Biochemist: The target is a SiaC family regulatory phosphoprotein domain-containing protein from Bacteroidota. Where does the nanobody sit on it?

Target sequence: MSIEIIQPGSNNIPRITYDQDEDVLSITGRSIAERPEIIYAPLEEWIRAHLNRFTALRLVIFLEYINSGSSKALRDVLRMISGYRAPRYRIRITWLYEEDDEAMHELGEHYRDAAGVNMDVQMVL

Starting nanobody: EVQLVESGGGLVQPGGSLRLSCAASGFISEYAFMYWVRQAPGKGLEWVSEIMQAFGIIKYPQSVRGRFTISRDNAKNTLYLQMNSLRPEDTAVYYCAKEGARTPPDDDVEGLDVRGQGTLVTVSS

In silico complex, binder last:
Amino acid sequence: MSIEIIQPGSNNIPRITYDQDEDVLSITGRSIAERPEIIYAPLEEWIRAHLNRFTALRLVIFLEYINSGSSKALRDVLRMISGYRAPRYRIRITWLYEEDDEAMHELGEHYRDAAGVNMDVQMVL
Amino acid sequence: EVQLVESGGGLVQPGGSLRLSCAASGFISEYAFMYWVRQAPGKGLEWVSEIMQAFGIIKYPQSVRGRFTISRDNAKNTLYLQMNSLRPEDTAVYYCAKEGARTPPDDDVEGLDVRGQGTLVTVSS
């Protein structure tokens, strides 16, 4: 099993990993950095390059917290992904929220609407 | 190479319960998307449960929600489907399956890379 660490993560910076065998890109933890572009601009470029090469991706987003700057940056990444509409693209996005976390639940619903992306918003069991 | 072997099927009365097992013969990543699917007589394959263990992703179609429960025991390398409140329309051959990393866009069940021989469930008085 080979896991690529794109962003190792910290208390304020989300962990971003890619499982090459299952084609799963995961964004987890807390996204509250002051300069979110340092995180999300490289992520956007990674996703664009990946989709241009492989035309498939499974993205899982499971964040405990996200500040307003990071929220805007993440929405822009999701909006970029929503532009990959041709039938050859197989993109699956899952937004996870913990039981009792209505803020993250509502945020996921908002992103799906605002970014115009087909995304599952799902409670973690 | 992973092989899957289903068991636990049988004849049961409407309203009854069965627990299906799927023993795997090799390593399956916790990032893998695993499924139970079924094929009723004269019908195509129908997805009935999904699990991705790493993040606790669990999904059911409306036809079985509230009645079926998927689980995975990593120590035993086994996937389970607990089926309650069974109905005659649940009669089918049940398969466990692993989704391939880059599945074709329009066909979730036909894109499954690995599945077993199936186990027959008959719900009849």

Structural biologist: It covers a face of beta strands and nearby loops, where charged residues border a hydrophobic patch. Structures and the effect of each replacement are computed, not measured. Numbering is sequential along each chain.

Biochemist: What does F55Q/T103M do?

Structural biologist: F55, in CDR2, rests on target S26, T28, V60 and L96, while T103, in CDR3, grazes target R90. The pair is computed to be very unfavorable. No reliable pose emerges, perhaps because polar glutamine suits that patch poorly.

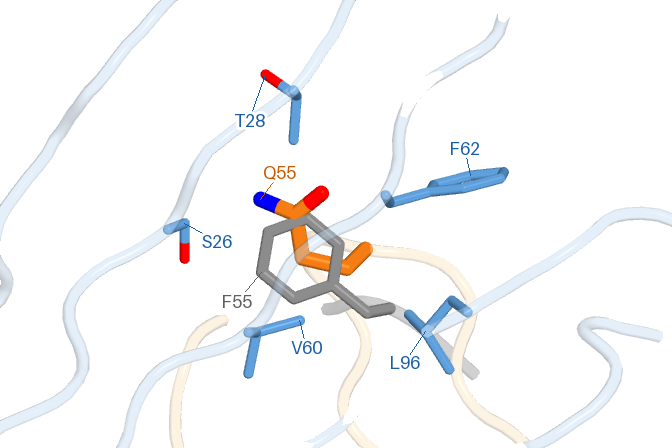
F55Q beside target S26, T28, V60 and L96, with the old side chain gray, the new one orange and target residues blue. Dashes in these pictures mark polar contacts in a single prediction; some don't hold up in repeat predictions, and the text doesn't count them.

Biochemist: And K59S/A101Y?

Structural biologist: K59, in CDR2, forms a salt bridge with target D120, touches Q122 and lies near the like-charged R92. A101, in CDR3, brushes target D21. Predicted affinity decreases sharply, with no trustworthy placement. Losing the bridge or crowding in a tyrosine could be responsible.

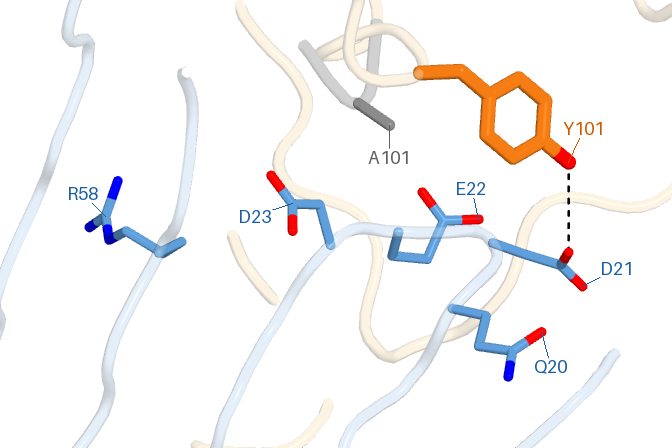
A101Y near target Q20, D21, E22 and D23.

Biochemist: What about F33W/G100R?

Structural biologist: F33, in CDR1, lies against target R58 and R92, and the backbone of G100, in CDR3, hydrogen-bonds to target R58. The calculation favors this variant, which becomes the parent sequence for the next round. Those contacts persist, and binder K59 is no longer close to target R92. Tryptophan's broader ring may suit the arginines, though neither replacement is tested alone.

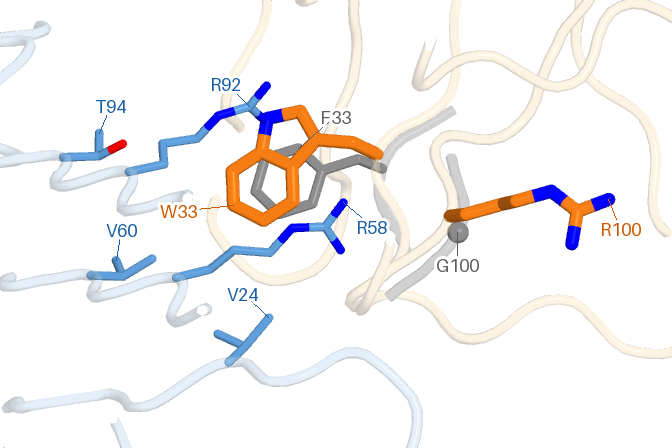
F33W/G100R with target V24, R58 and R92.

Biochemist: How does Y31V/D108T fare?

Structural biologist: Y31, in CDR1, touches target I3, D19, E22 and V24; D108, in CDR3, has no lasting partner. The variant is expected to be a weaker binder. Valine loses target I3, probably through its shorter reach, and T108 stays unengaged.

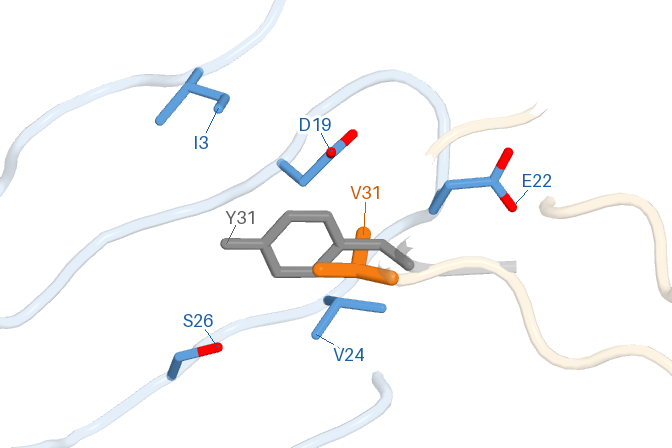
Y31V among target I3, D19, E22 and V24.

Biochemist: And W33F/L112F?

Structural biologist: W33 leans on target R58 and R92, while L112, in CDR3, makes no consistent contact. This is predicted to be harmful. F33 touches target V24 and R58 but not R92, and F112 finds no partner. Binder E99 loses its salt bridge to target R92, and binder R100 its backbone hydrogen bond. Tryptophan may help organize this region.

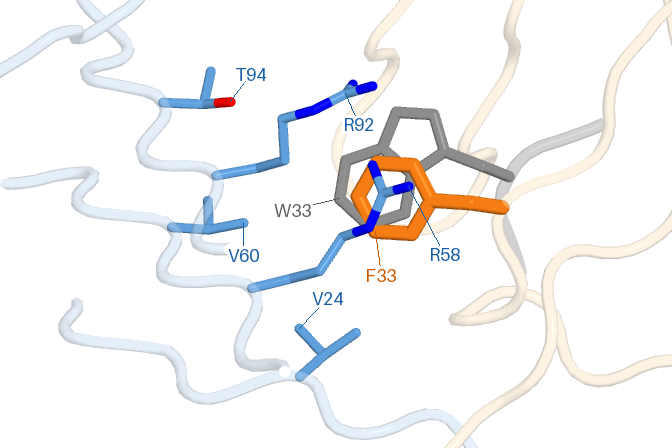
W33F beside target V24, R58 and R92.

Biochemist: What happens with P105V/G111D?

Structural biologist: Both are in CDR3, where P105 touches target R88 and G111 skims target R90. Predicted affinity increases, and both replacements enter the parent sequence. V105 nestles against target N52, R53, F54 and T55, with a backbone-to-backbone hydrogen bond to R53. Binder T103 gains hydrogen bonds to target T55, while D111 remains marginal. Unlike proline, valine has a backbone NH and favors extended conformations, which may allow this pairing, though D111 could contribute.

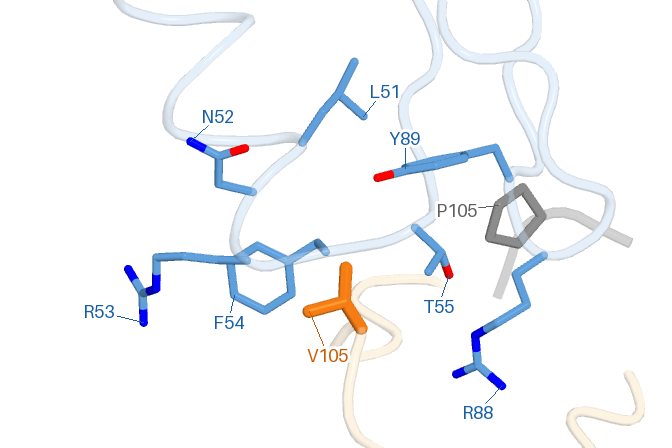
P105V with target N52, R53, F54, T55 and R88, the old binder laid onto the new pose.

Biochemist: How about S29H/R102M?

Structural biologist: S29, in CDR1, meets target E22, and R102, in CDR3, lies along target Q20, D23 and F54. The pair is predicted to be harmless but no help, so the parent sequence stays. H29 adds a hydrogen bond to target D19, and binder A101 one to target R58. However, M102 loses target Q20, binder Y31 loses target I3, and binder E50 nears the like-charged target D120. Gains and losses may cancel.

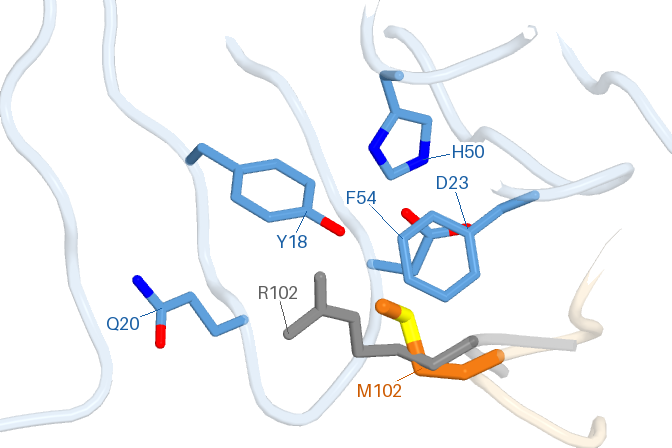
R102M near target Q20, D23 and F54.

Biochemist: And Y31R/F55Y?

Structural biologist: Y31 covers target I3, D19, E22 and V24; F55 covers target S26, T28, V60, F62 and L96. The calculation strongly disfavors the pair. R31 hydrogen-bonds to target S2 and forms a salt bridge with D19. Y55 hydrogen-bonds to target S26 but loses T28 and F62. The new polar bonds apparently cannot repay the lost packing.

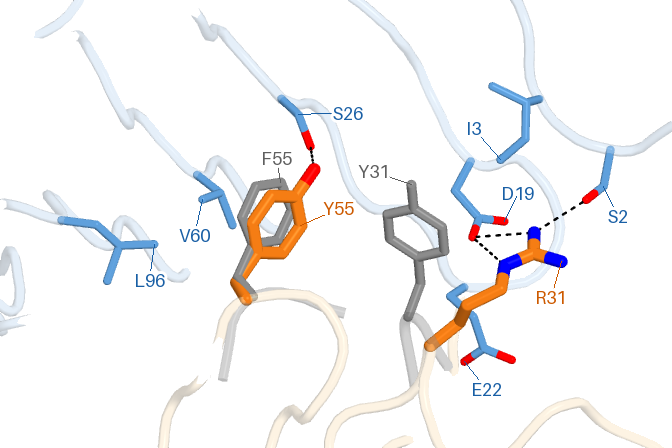
Y31R/F55Y with target S2, D19, S26, V60 and L96.

Biochemist: What does W33Y/E99D do?

Structural biologist: Both positions engage target R58 and R92, W33 by packing and E99, in CDR3, by salt bridges. The result is computed to be unfavorable. Y33 keeps both arginines, but D99 bridges only to target R58, plausibly because aspartate is shorter. Binder K59 is also near target R92 again.

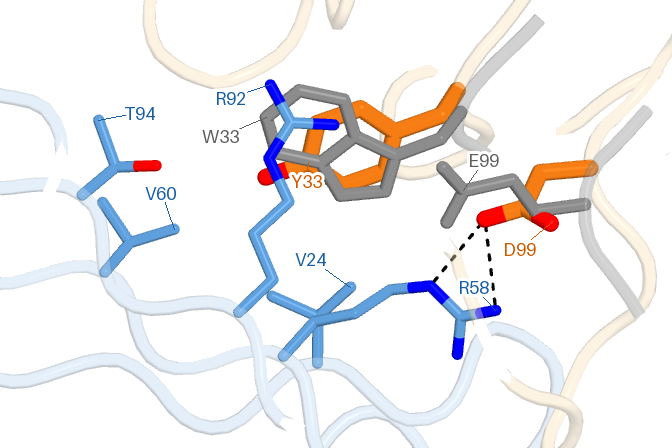
W33Y/E99D facing target R58 and R92.

Biochemist: And E50W/I57S?

Structural biologist: In CDR2, E50 pairs with the charge of target R92, and I57 rests on target T94 and L96. A much weaker binder is expected. W50 lies against target R92, and S57 hydrogen-bonds to target Q122, probably poor substitutes for a salt bridge and hydrophobic contact.

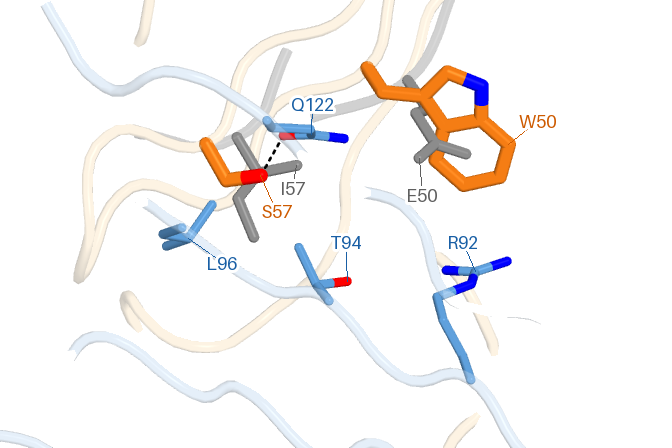
E50W/I57S with target R92, T94, L96 and Q122.

Biochemist: What about F55Q/R102V?

Structural biologist: F55 occupies the patch around target V60, and R102 reaches target Q20, D23 and F54. This round is predicted to be very harmful, and gives no dependable pose. F55Q has now fared badly in different pairings, which casts suspicion on it.

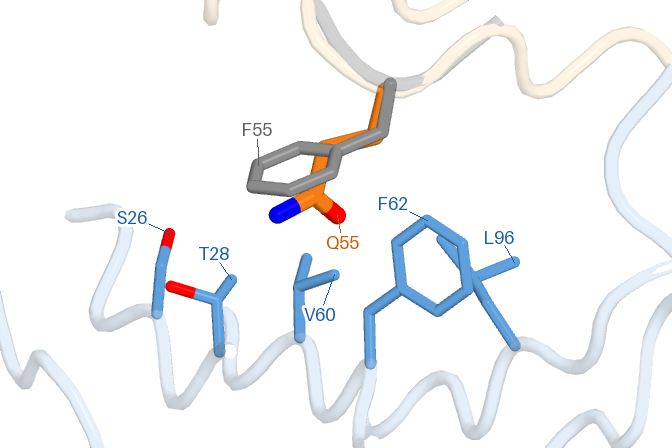
F55Q near target V60, F62 and L96, the variant laid onto the earlier design's pose.

Biochemist: How does S29H/F55L compare?

Structural biologist: S29 touches target E22, and F55 the same hydrophobic patch. Predicted affinity decreases steeply, and the placement is uncertain. Since S29H was tolerated alongside R102M, leucine is the likelier cause, suggesting that hydrophobicity alone is insufficient.

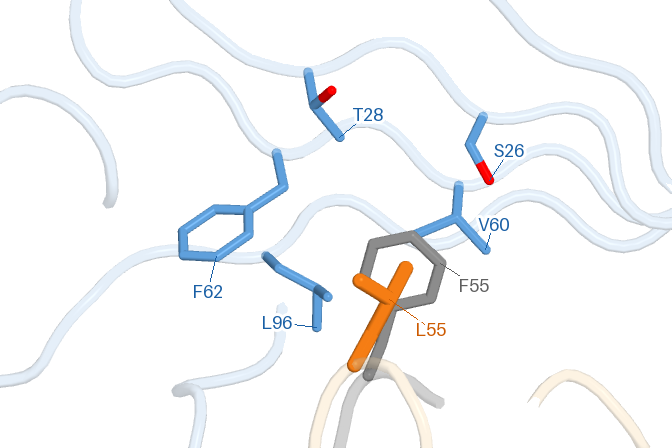
F55L beside target S26, T28, V60, F62 and L96.

Biochemist: And F55M/V105G?

Structural biologist: F55 sits on its patch, while V105 holds target N52 through T55. The pair is heavily disfavored by the calculation. Without a credible pose, contacts cannot explain why, but methionine lacks a flat ring and glycine may loosen CDR3.

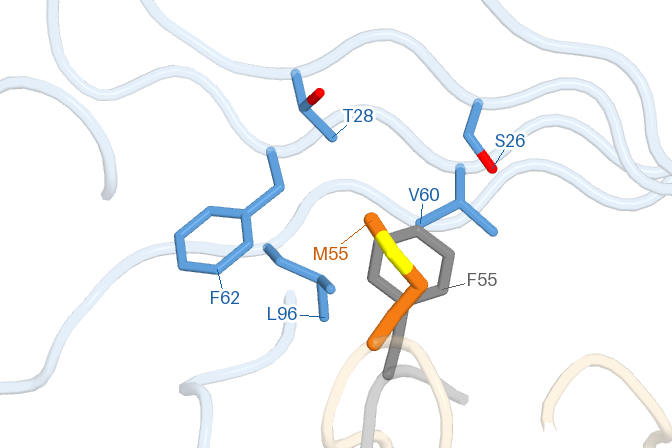
F55M with target V60, F62 and L96.

Biochemist: What happens with F55W/R100P?

Structural biologist: F55 again contacts target V60 and its neighbors, and the backbone of R100 bonds to target R58. This is computed to be highly unfavorable, with no convincing arrangement. Tryptophan may be too bulky, or proline may distort the loop.

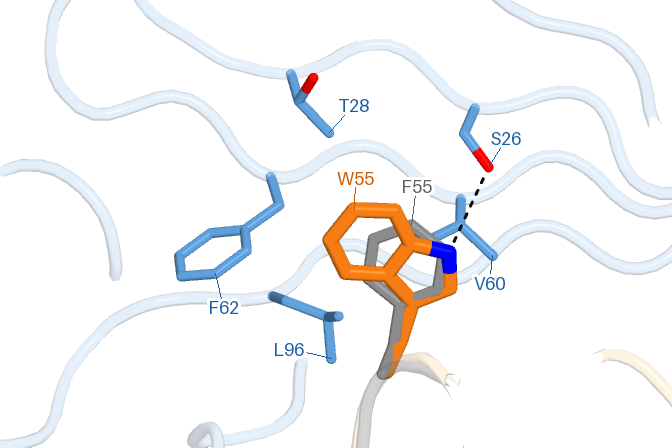
F55W among target S26, T28, V60, F62 and L96.

Biochemist: And W33Q/P104F?

Structural biologist: W33 spans target R58 and R92; P104, in CDR3, lightly touches target R53, F54 and T55. The variant is expected to be a far weaker binder. Q33 hydrogen-bonds to target R58 but leaves R92, and binder R100 loses its backbone bond. F104 settles against target F54, which seemingly cannot make up for the missing tryptophan.

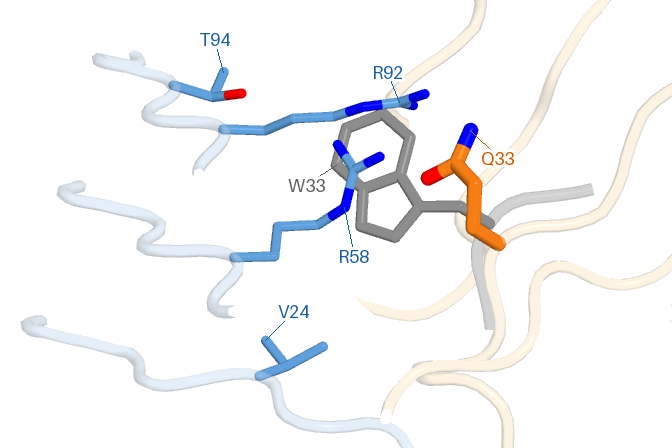
W33Q near target V24, R58, R92 and T94.

Biochemist: Which design comes out best overall?

Structural biologist: The one carrying F33W/G100R/P105V/G111D: EVQLVESGGGLVQPGGSLRLSCAASGFISEYAWMYWVRQAPGKGLEWVSEIMQAFGIIKYPQSVRGRFTISRDNAKNTLYLQMNSLRPEDTAVYYCAKERARTPVDDDVEDLDVRGQGTLVTVSS

It is expected to be a much stronger binder than the start, although its interface is predicted with only moderate confidence.

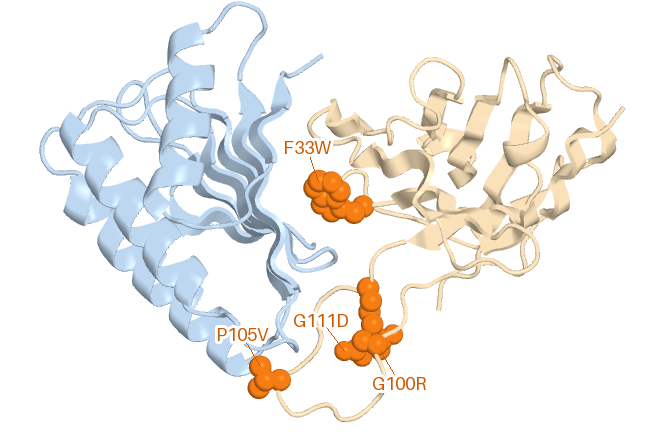
The final complex, with the target pale blue, the binder pale orange and side chains that differ from the start as orange spheres.

Biochemist: So what does this target want from a binder?

Structural biologist: The predictions favor phenylalanine at binder position 55 on the hydrophobic patch, tryptophan at 33 against target R58 and R92, tyrosine at 31 and a hydrophobic side chain at 57. They favor complementary charges, with binder E50 and E99 facing the arginines and binder K59 facing target D120, and valine at 105, where CDR3 can pair with the target backbone. Because replacements came in pairs, each preference is an inference. The calculations argue against replacing F55, shrinking W33, giving up those salt bridges or trading packing for polar bonds.